Fitting a nanobody to the HicB-like antitoxin

This site asks a binder to handle oily and charged surfaces side by side. The target, a HicB-like antitoxin domain protein from candidate-phyla bacteria, presents a strand with exposed backbone groups next to helices where nonpolar side chains mingle with glutamates. Covering the nonpolar parts risks stripping water from polar neighbours that then need new partners. All structures and binding changes here are computed, with none measured in the lab.

Target sequence: MQLNLTSQIWKEGKMYVSYNPELDISTCGRTLNEAKKNLKEAIEAFLEEAEKMGTLKQILKESGFVLEKRKWQAPEFLGWERIPIAI

Starting nanobody, numbered sequentially rather than by an antibody scheme: DVQLVESGGGLVHPGGSLRLSCAASGRTFLISVMGWFRQAPGKDREFVAAIRWVLGTTYYADSVQGRFTISRDNDKNSVYLQMNSLKPEDTAVYYCAAAYGGRGLRQPEFYNYWGRGTQVTVSS

Predicted structure:
Amino acid sequence: MQLNLTSQIWKEGKMYVSYNPELDISTCGRTLNEAKKNLKEAIEAFLEEAEKMGTLKQILKESGFVLEKRKWQAPEFLGWERIPIAI
Amino acid sequence: DVQLVESGGGLVHPGGSLRLSCAASGRTFLISVMGWFRQAPGKDREFVAAIRWVLGTTYYADSVQGRFTISRDNDKNSVYLQMNSLKPEDTAVYYCAAAYGGRGLRQPEFYNYWGRGTQVTVSS
Repeated sequence: MQLNLTSQIWKEGKMYVSYNPELDISTCGRTLNEAKKNLKEAIEAFLEEAEKMGTLKQILKESGFVLEKRKWQAPEFLGWERIPIAI
Repeated sequence: DVQLVESGGGLVHPGGSLRLSCAASGRTFLISVMGWFRQAPGKDREFVAAIRWVLGTTYYADSVQGRFTISRDNDKNSVYLQMNSLKPEDTAVYYCAAAYGGRGLRQPEFYNYWGRGTQVTVSS
């Protein structure tokens, strides 16, 4: 199974936070590359364990994935925007 | 490859307080959510509270909202549950749990790792 998933990364102080919205997985790192690597590893571990536990299908359905012809399809990514807000 | 060890349970009178701790070890950078569940004799394990490990957001069951506070200490890889205004119906074994992802964080079947539990007894 091959999935293309979203990585959102931002800086909080001296730490880089990485987040996958499709599975609600978050990690951090001291560098951008570390945060990217940690997120990829966390996603892989999550999927492996969910399959072993028998919860993978339920989690994917609740996360908006659709099963088509025996393949899971992630929610369609359409983009992002930064929205300015005055307070 | 995450291990969880709870501590801080005990016997307390109604209205009293206890603070539970859960120390995590191993590959803790993989964890997105830490949670507390409880199980009374003859009942199913029920959600108590959860905290998103990196993001800090907290969640509570209705029955404990306002009385219990979950918090974290990332430097010690630990999560805490401060339990105030305890009632006899809070009597249960309390389990610490960890999940790689935050989807379904109120449901025990989505948590990947569990501690052995600590007994909390609230009685006169």

In CDR1 of the nanobody, Arg27, Phe29 and Leu30 meet the target helix running through Asn38 to Ala45. CDR2 lies against the target's strands, while CDR3 stretches from the backbone of target Asp24 to the helical surface around Phe46 and Ile59. Each variant is built on the incumbent, the best design so far, and compared with it. Substitutions are always in the nanobody, and their contact partners always belong to the target.

With Ser32 to Asn in CDR1 and Arg52 to Met in CDR2, predicted affinity decreases. Ser32 hydrogen-bonds to the Ser26 backbone, while Arg52 bonds to Tyr19 and forms a salt bridge with Asp24. Methionine cannot replace that charge, but the variant has no reliable pose, and neither substitution can be singled out.

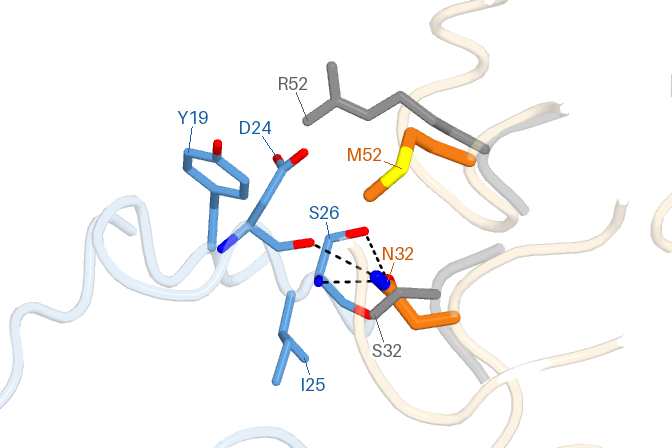
Ser32 to Asn and Arg52 to Met, old side chains gray and new ones orange, with target Tyr19, Asp24 and Ser26 in blue. Here and below, any dashes link polar atoms that lie close in one sampled model; the discussion ignores those that don't recur across predictions.

Gly102 to Trp with Gln107 to Val, both in CDR3, gives a poorer predicted binder. Gly102 pairs backbone to backbone with Asp24, whereas Gln107 only grazes Gln58 and Glu62. An indole might crowd that pairing, though the new placement is too uncertain to tell.

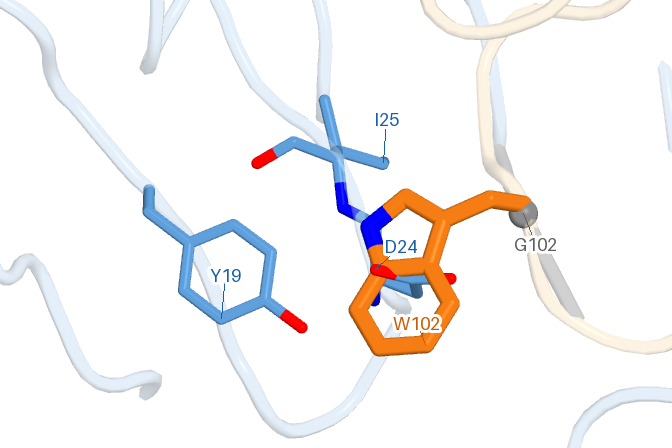
Gly102 to Trp, overlaid on the earlier design's pose, near target Tyr19, Asp24 and Ile25.

Changing Gly101 to Phe leaves predicted binding essentially unchanged. Where glycine makes only glancing contact, the ring settles against Ile25, Phe46 and Ile59. The Arg27 salt bridge to Glu41 disappears, perhaps offsetting the added burial, and the starting design remains the incumbent.

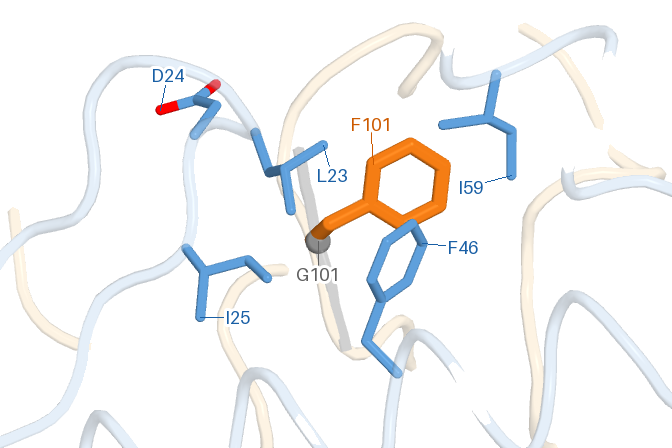
Gly101 to Phe beside target Ile25, Phe46 and Ile59.

Arg103 to Ile and Phe110 to Arg together increase predicted affinity greatly. Arg103 lies along Leu23, Asp24 and Ser63 and bonds to the backbone of Pro21 and Glu22; isoleucine gives up those bonds and rests against Leu23, Asp24 and Ile59. Arg110 sheds the phenyl ring's contacts with Thr55 and Gln58, keeps Ile59 and gains a salt bridge to Glu62. Grease and charge seem better placed in CDR3 this way round, although the credit cannot be divided. Both substitutions enter the incumbent.

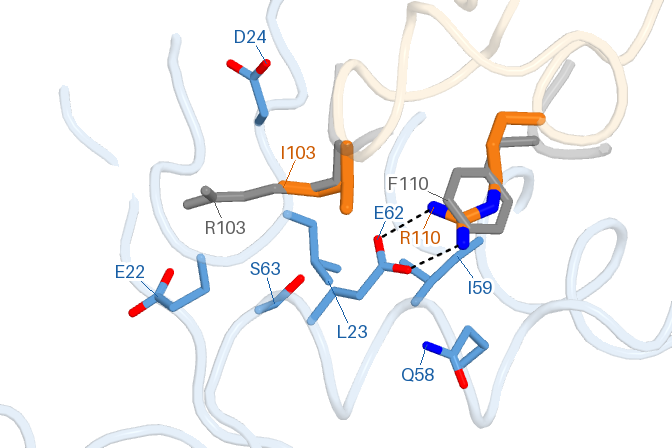
Arg103 to Ile and Phe110 to Arg among target Leu23, Asp24, Ile59 and Glu62.

When Phe29 to Val accompanies Ile103 to Met, predicted binding is sharply reduced. Phe29 covers Asn38 and Glu41, its backbone bonding to Thr27. Valine has less reach, and methionine is floppier than isoleucine, but without a dependable pose either explanation is conjecture.

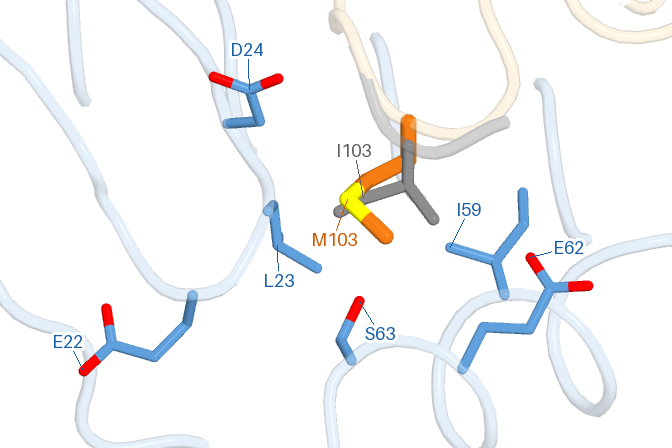
Ile103 to Met near target Leu23, Asp24 and Ile59.

Ile103 to Leu plus Gln107 to Ser lowers predicted affinity. Leucine retains Leu23 and Asp24 but misses Ile59, and serine loses glutamine's faint touch on Glu62. Val54 picks up Cys28, apparently too little to compensate.

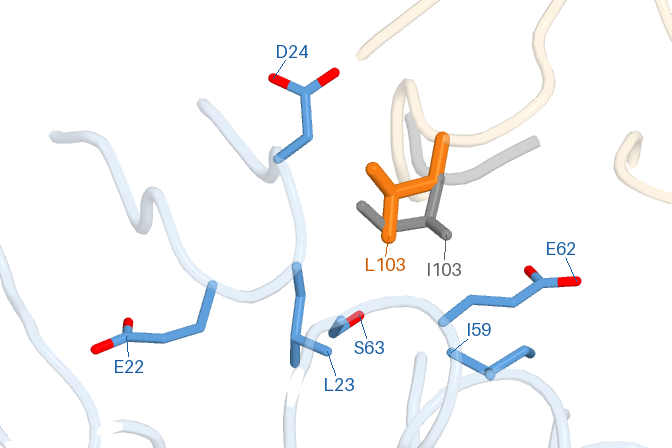
Ile103 to Leu with target Leu23, Asp24 and Ile59.

The variant carrying Phe29 to Tyr and Ile103 to Val is a poorer predicted binder. Tyrosine gains a hydrogen bond to Glu41 but loses Asn38 and the backbone bond to Thr27. The shorter valine holds Leu23 and Ile59 while letting go of Asp24. The new bond may not repay the lost fit.

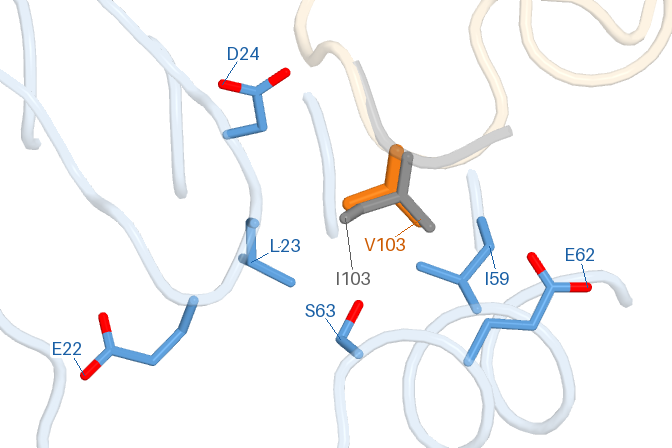
Ile103 to Val alongside target Leu23, Asp24 and Ile59.

For Tyr100 to Trp with Gly101 to Thr, predicted binding is reduced. Tryptophan covers the same Ala45, Phe46 and Glu49 as tyrosine, and threonine bonds to the Leu23 backbone and leans on Phe46. Meanwhile Ile103 leaves Asp24 and Ile59, and Arg110 also leaves Ile59. The added bulk may shift CDR3, but these contacts do not establish the cause.

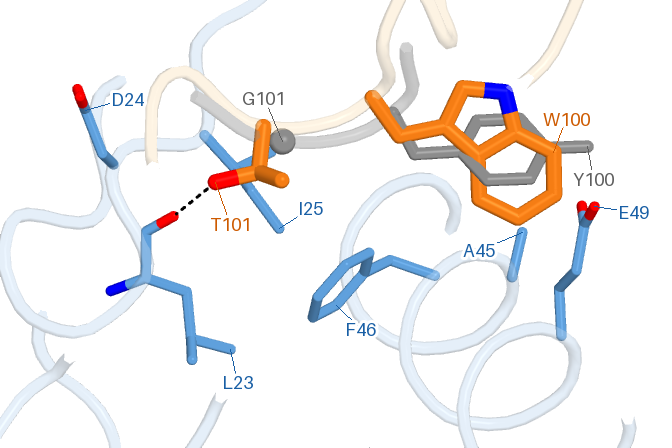
Tyr100 to Trp and Gly101 to Thr near target Leu23, Ala45, Phe46 and Glu49.

Pairing Phe29 to Asn with Tyr111 to Arg makes predicted affinity fall steeply. A small amide replaces the ring over Asn38 and Glu41, and a charge replaces a CDR3 tyrosine that just brushes Met53. No trustworthy pose emerges, though the result fits a preference for phenylalanine at 29.

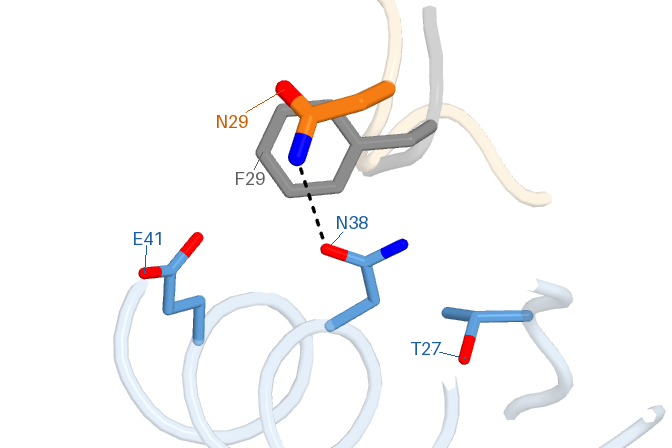
Phe29 to Asn beside target Thr27, Asn38 and Glu41.

Leu30 to Phe and Leu55 to Ile yield a much poorer predicted binder. In the incumbent, Leu30 nestles against Glu41, Ala42 and Ala45, and Leu55 of CDR2 against Trp10, Tyr19 and Ser26. Both positions stay hydrophobic, so shape is the likely issue, but the complex is not modelled with confidence.

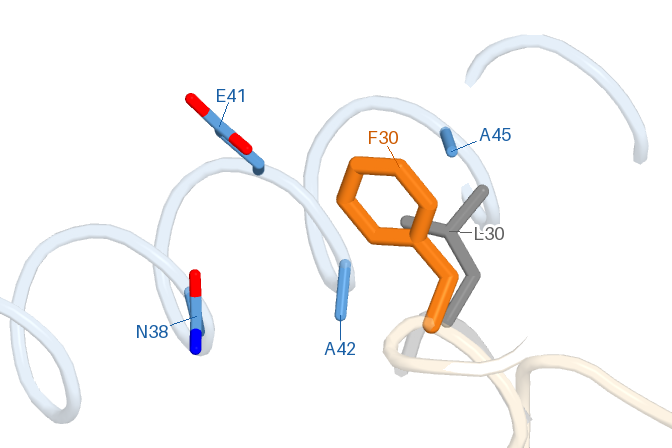
Leu30 to Phe near target Glu41, Ala42 and Ala45.

Arg52 to Asn, on its own, strongly reduces predicted binding. The salt bridge to Asp24 gives way to a hydrogen bond with Ser26, and Leu55 loses its own contact with that serine. A short neutral amide seems a poor stand-in for a long cation facing a carboxylate.

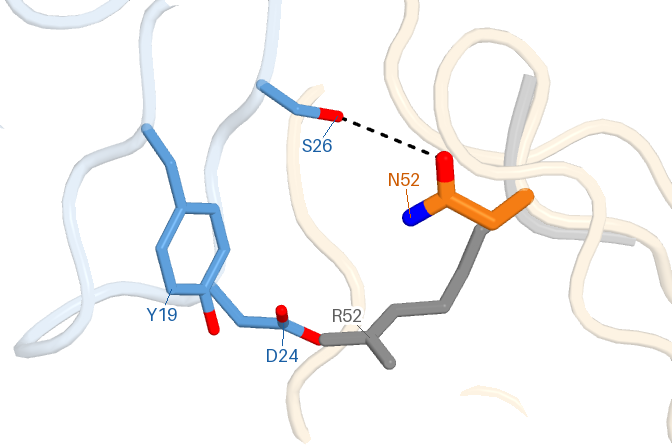
Arg52 to Asn with target Tyr19, Asp24 and Ser26.

With Leu30 to Ile alone, predicted affinity drops substantially. Isoleucine keeps Ala42 but loses Glu41 and Ala45, and Ile103 slips off Ile59. These side chains are isomers, so branching nearer the backbone probably spoils the fit against the helix.

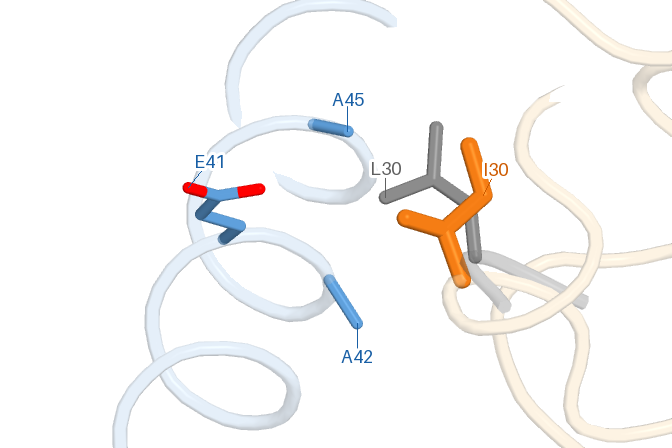
Leu30 to Ile beside target Glu41, Ala42 and Ala45.

Combining Tyr100 to Arg with Gly101 to Asp greatly reduces predicted binding. The variant's placement is unresolved, but both charges arrive at positions bordering Phe46, and the aspartate is also near Asp24. Desolvation and charge repulsion are plausible costs.

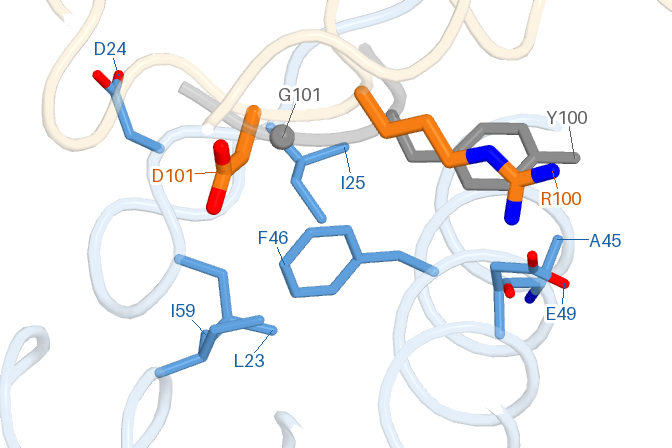
Tyr100 to Arg and Gly101 to Asp around target Asp24, Phe46 and Glu49.

Gly101 to Ser, made alone, gives a better predicted binder. Serine hydrogen-bonds to the Leu23 backbone and touches Phe46, while Val54 gains Cys28. Ile103 leaves Asp24 and Ile59, and Arg110 leaves Ile59, just as in the threonine variant, so those losses hardly explain that earlier decrease. Its tryptophan or threonine's extra methyl may be responsible. A small hydroxyl appears to suit this spot, and Ser101 is carried forward.

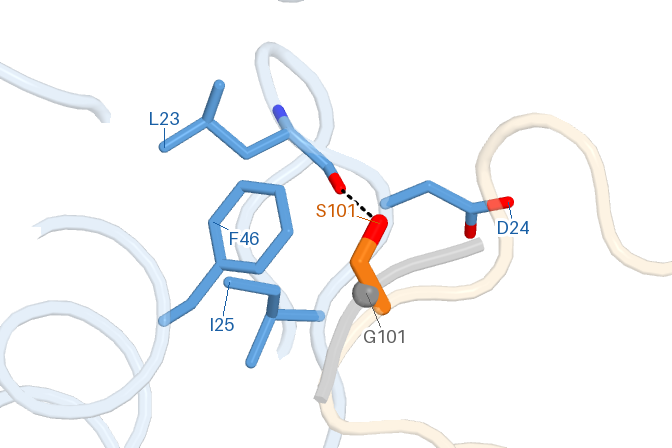
Gly101 to Ser with target Leu23 and Phe46.

After Val54 to Ile and Tyr100 to Ile, predicted binding is about the same. Ile54 meets Val17, Ser26, Thr27 and Cys28, as valine does, and Ile100 trades Glu49 for Ala42 while keeping Ala45 and Phe46. Leu30 loses Ala45 and Leu55 loses Ser26. An aromatic ring at 100 looks dispensable, but the incumbent stays.

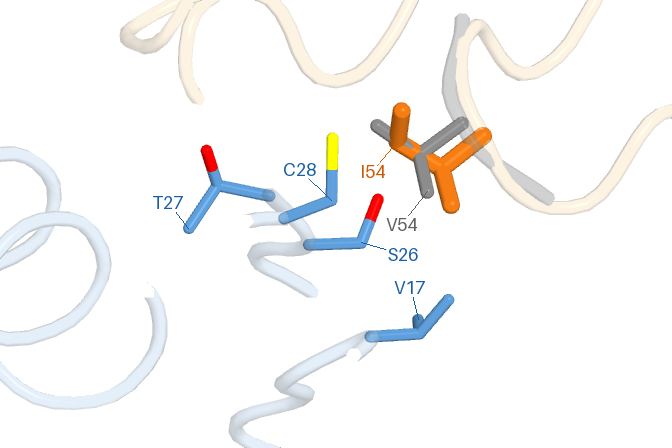
Val54 to Ile against target Val17, Ser26, Thr27 and Cys28.

Ser32 to Thr together with Tyr100 to Leu increases predicted affinity. Threonine preserves the bond to the Ser26 backbone, and leucine covers Ala45 and Phe46 without reaching Glu49. Val54 loses Ser26 and Leu55 loses Tyr19, so the contacts offer no obvious reason for the gain. Leucine may fit more snugly, or threonine may steady CDR1. The pair joins the incumbent.

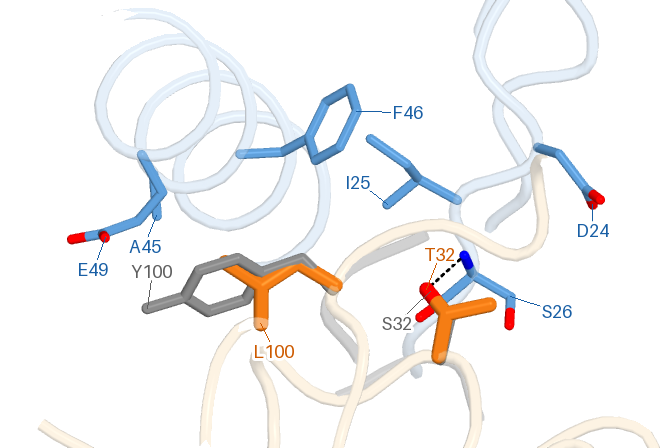
Tyr100 to Leu and Ser32 to Thr near target Ser26, Ala45 and Phe46.

Arg52 to Lys with Gly102 to Phe makes a far poorer predicted binder. Phe102 keeps the backbone bond to Asp24 and adds contact with that residue, but Lys52 finds no stable partner. The lost salt bridge is the likelier cause, echoing the asparagine result, although a cost from replacing glycine cannot be excluded.

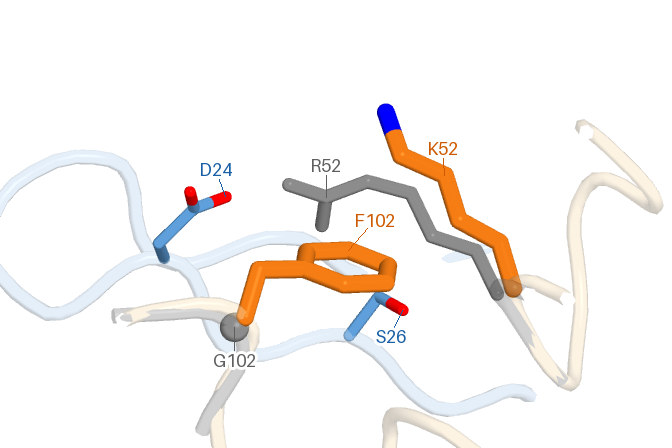
Gly102 to Phe and Arg52 to Lys beside target Asp24 and Ser26.

Asn112 to Gln in CDR3 leaves predicted affinity roughly level. The longer side chain turns fleeting touches on Glu49 and Met53 into firmer contact, which seems to count for little here. The incumbent keeps its asparagine.

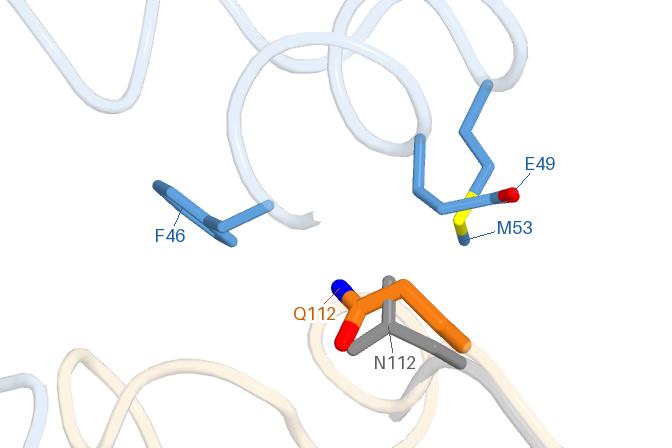
Asn112 to Gln near target Glu49 and Met53.

The best design overall thus carries Thr32, Leu100, Ser101, Ile103 and Arg110. It is a far better predicted binder than the start, with a confidently modelled interface.

Final sequence: DVQLVESGGGLVHPGGSLRLSCAASGRTFLITVMGWFRQAPGKDREFVAAIRWVLGTTYYADSVQGRFTISRDNDKNSVYLQMNSLKPEDTAVYYCAAALSGIGLRQPERYNYWGRGTQVTVSS

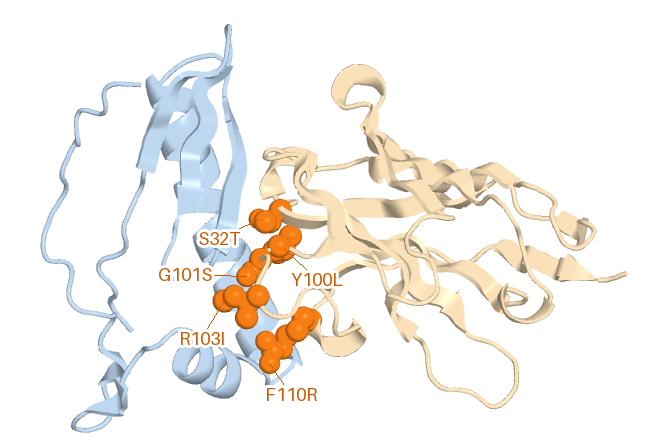
The final complex, target pale blue and nanobody pale orange, with side chains that differ from the start as orange spheres.

Along the target's strand and adjoining loop, the predictions favor precise polar partners: nanobody Arg52 for the Asp24 carboxylate, Gly102 for the Asp24 backbone, Ser101 for the Leu23 backbone, and a hydroxyl at 32 for the Ser26 backbone. Around these they favor fitted hydrophobic side chains, with Phe29 over Asn38 and Glu41, Leu30 over Ala42 and Ala45, Leu100 over Ala45 and Phe46, and Val54 and Leu55 on the strands. Ile103 against Leu23 and Arg110 opposite Glu62 are favored as a pair.

The clearest things to avoid, by these predictions, are giving up arginine at 52 and moving leucine's branch at 30. Charges at 100 and 101, bulk at 102 and replacements at 29 or Ile103 also fare poorly, though only paired substitutions test them. Extra contact is not enough by itself, since Phe101 and Gln112 both add some without improving predicted binding.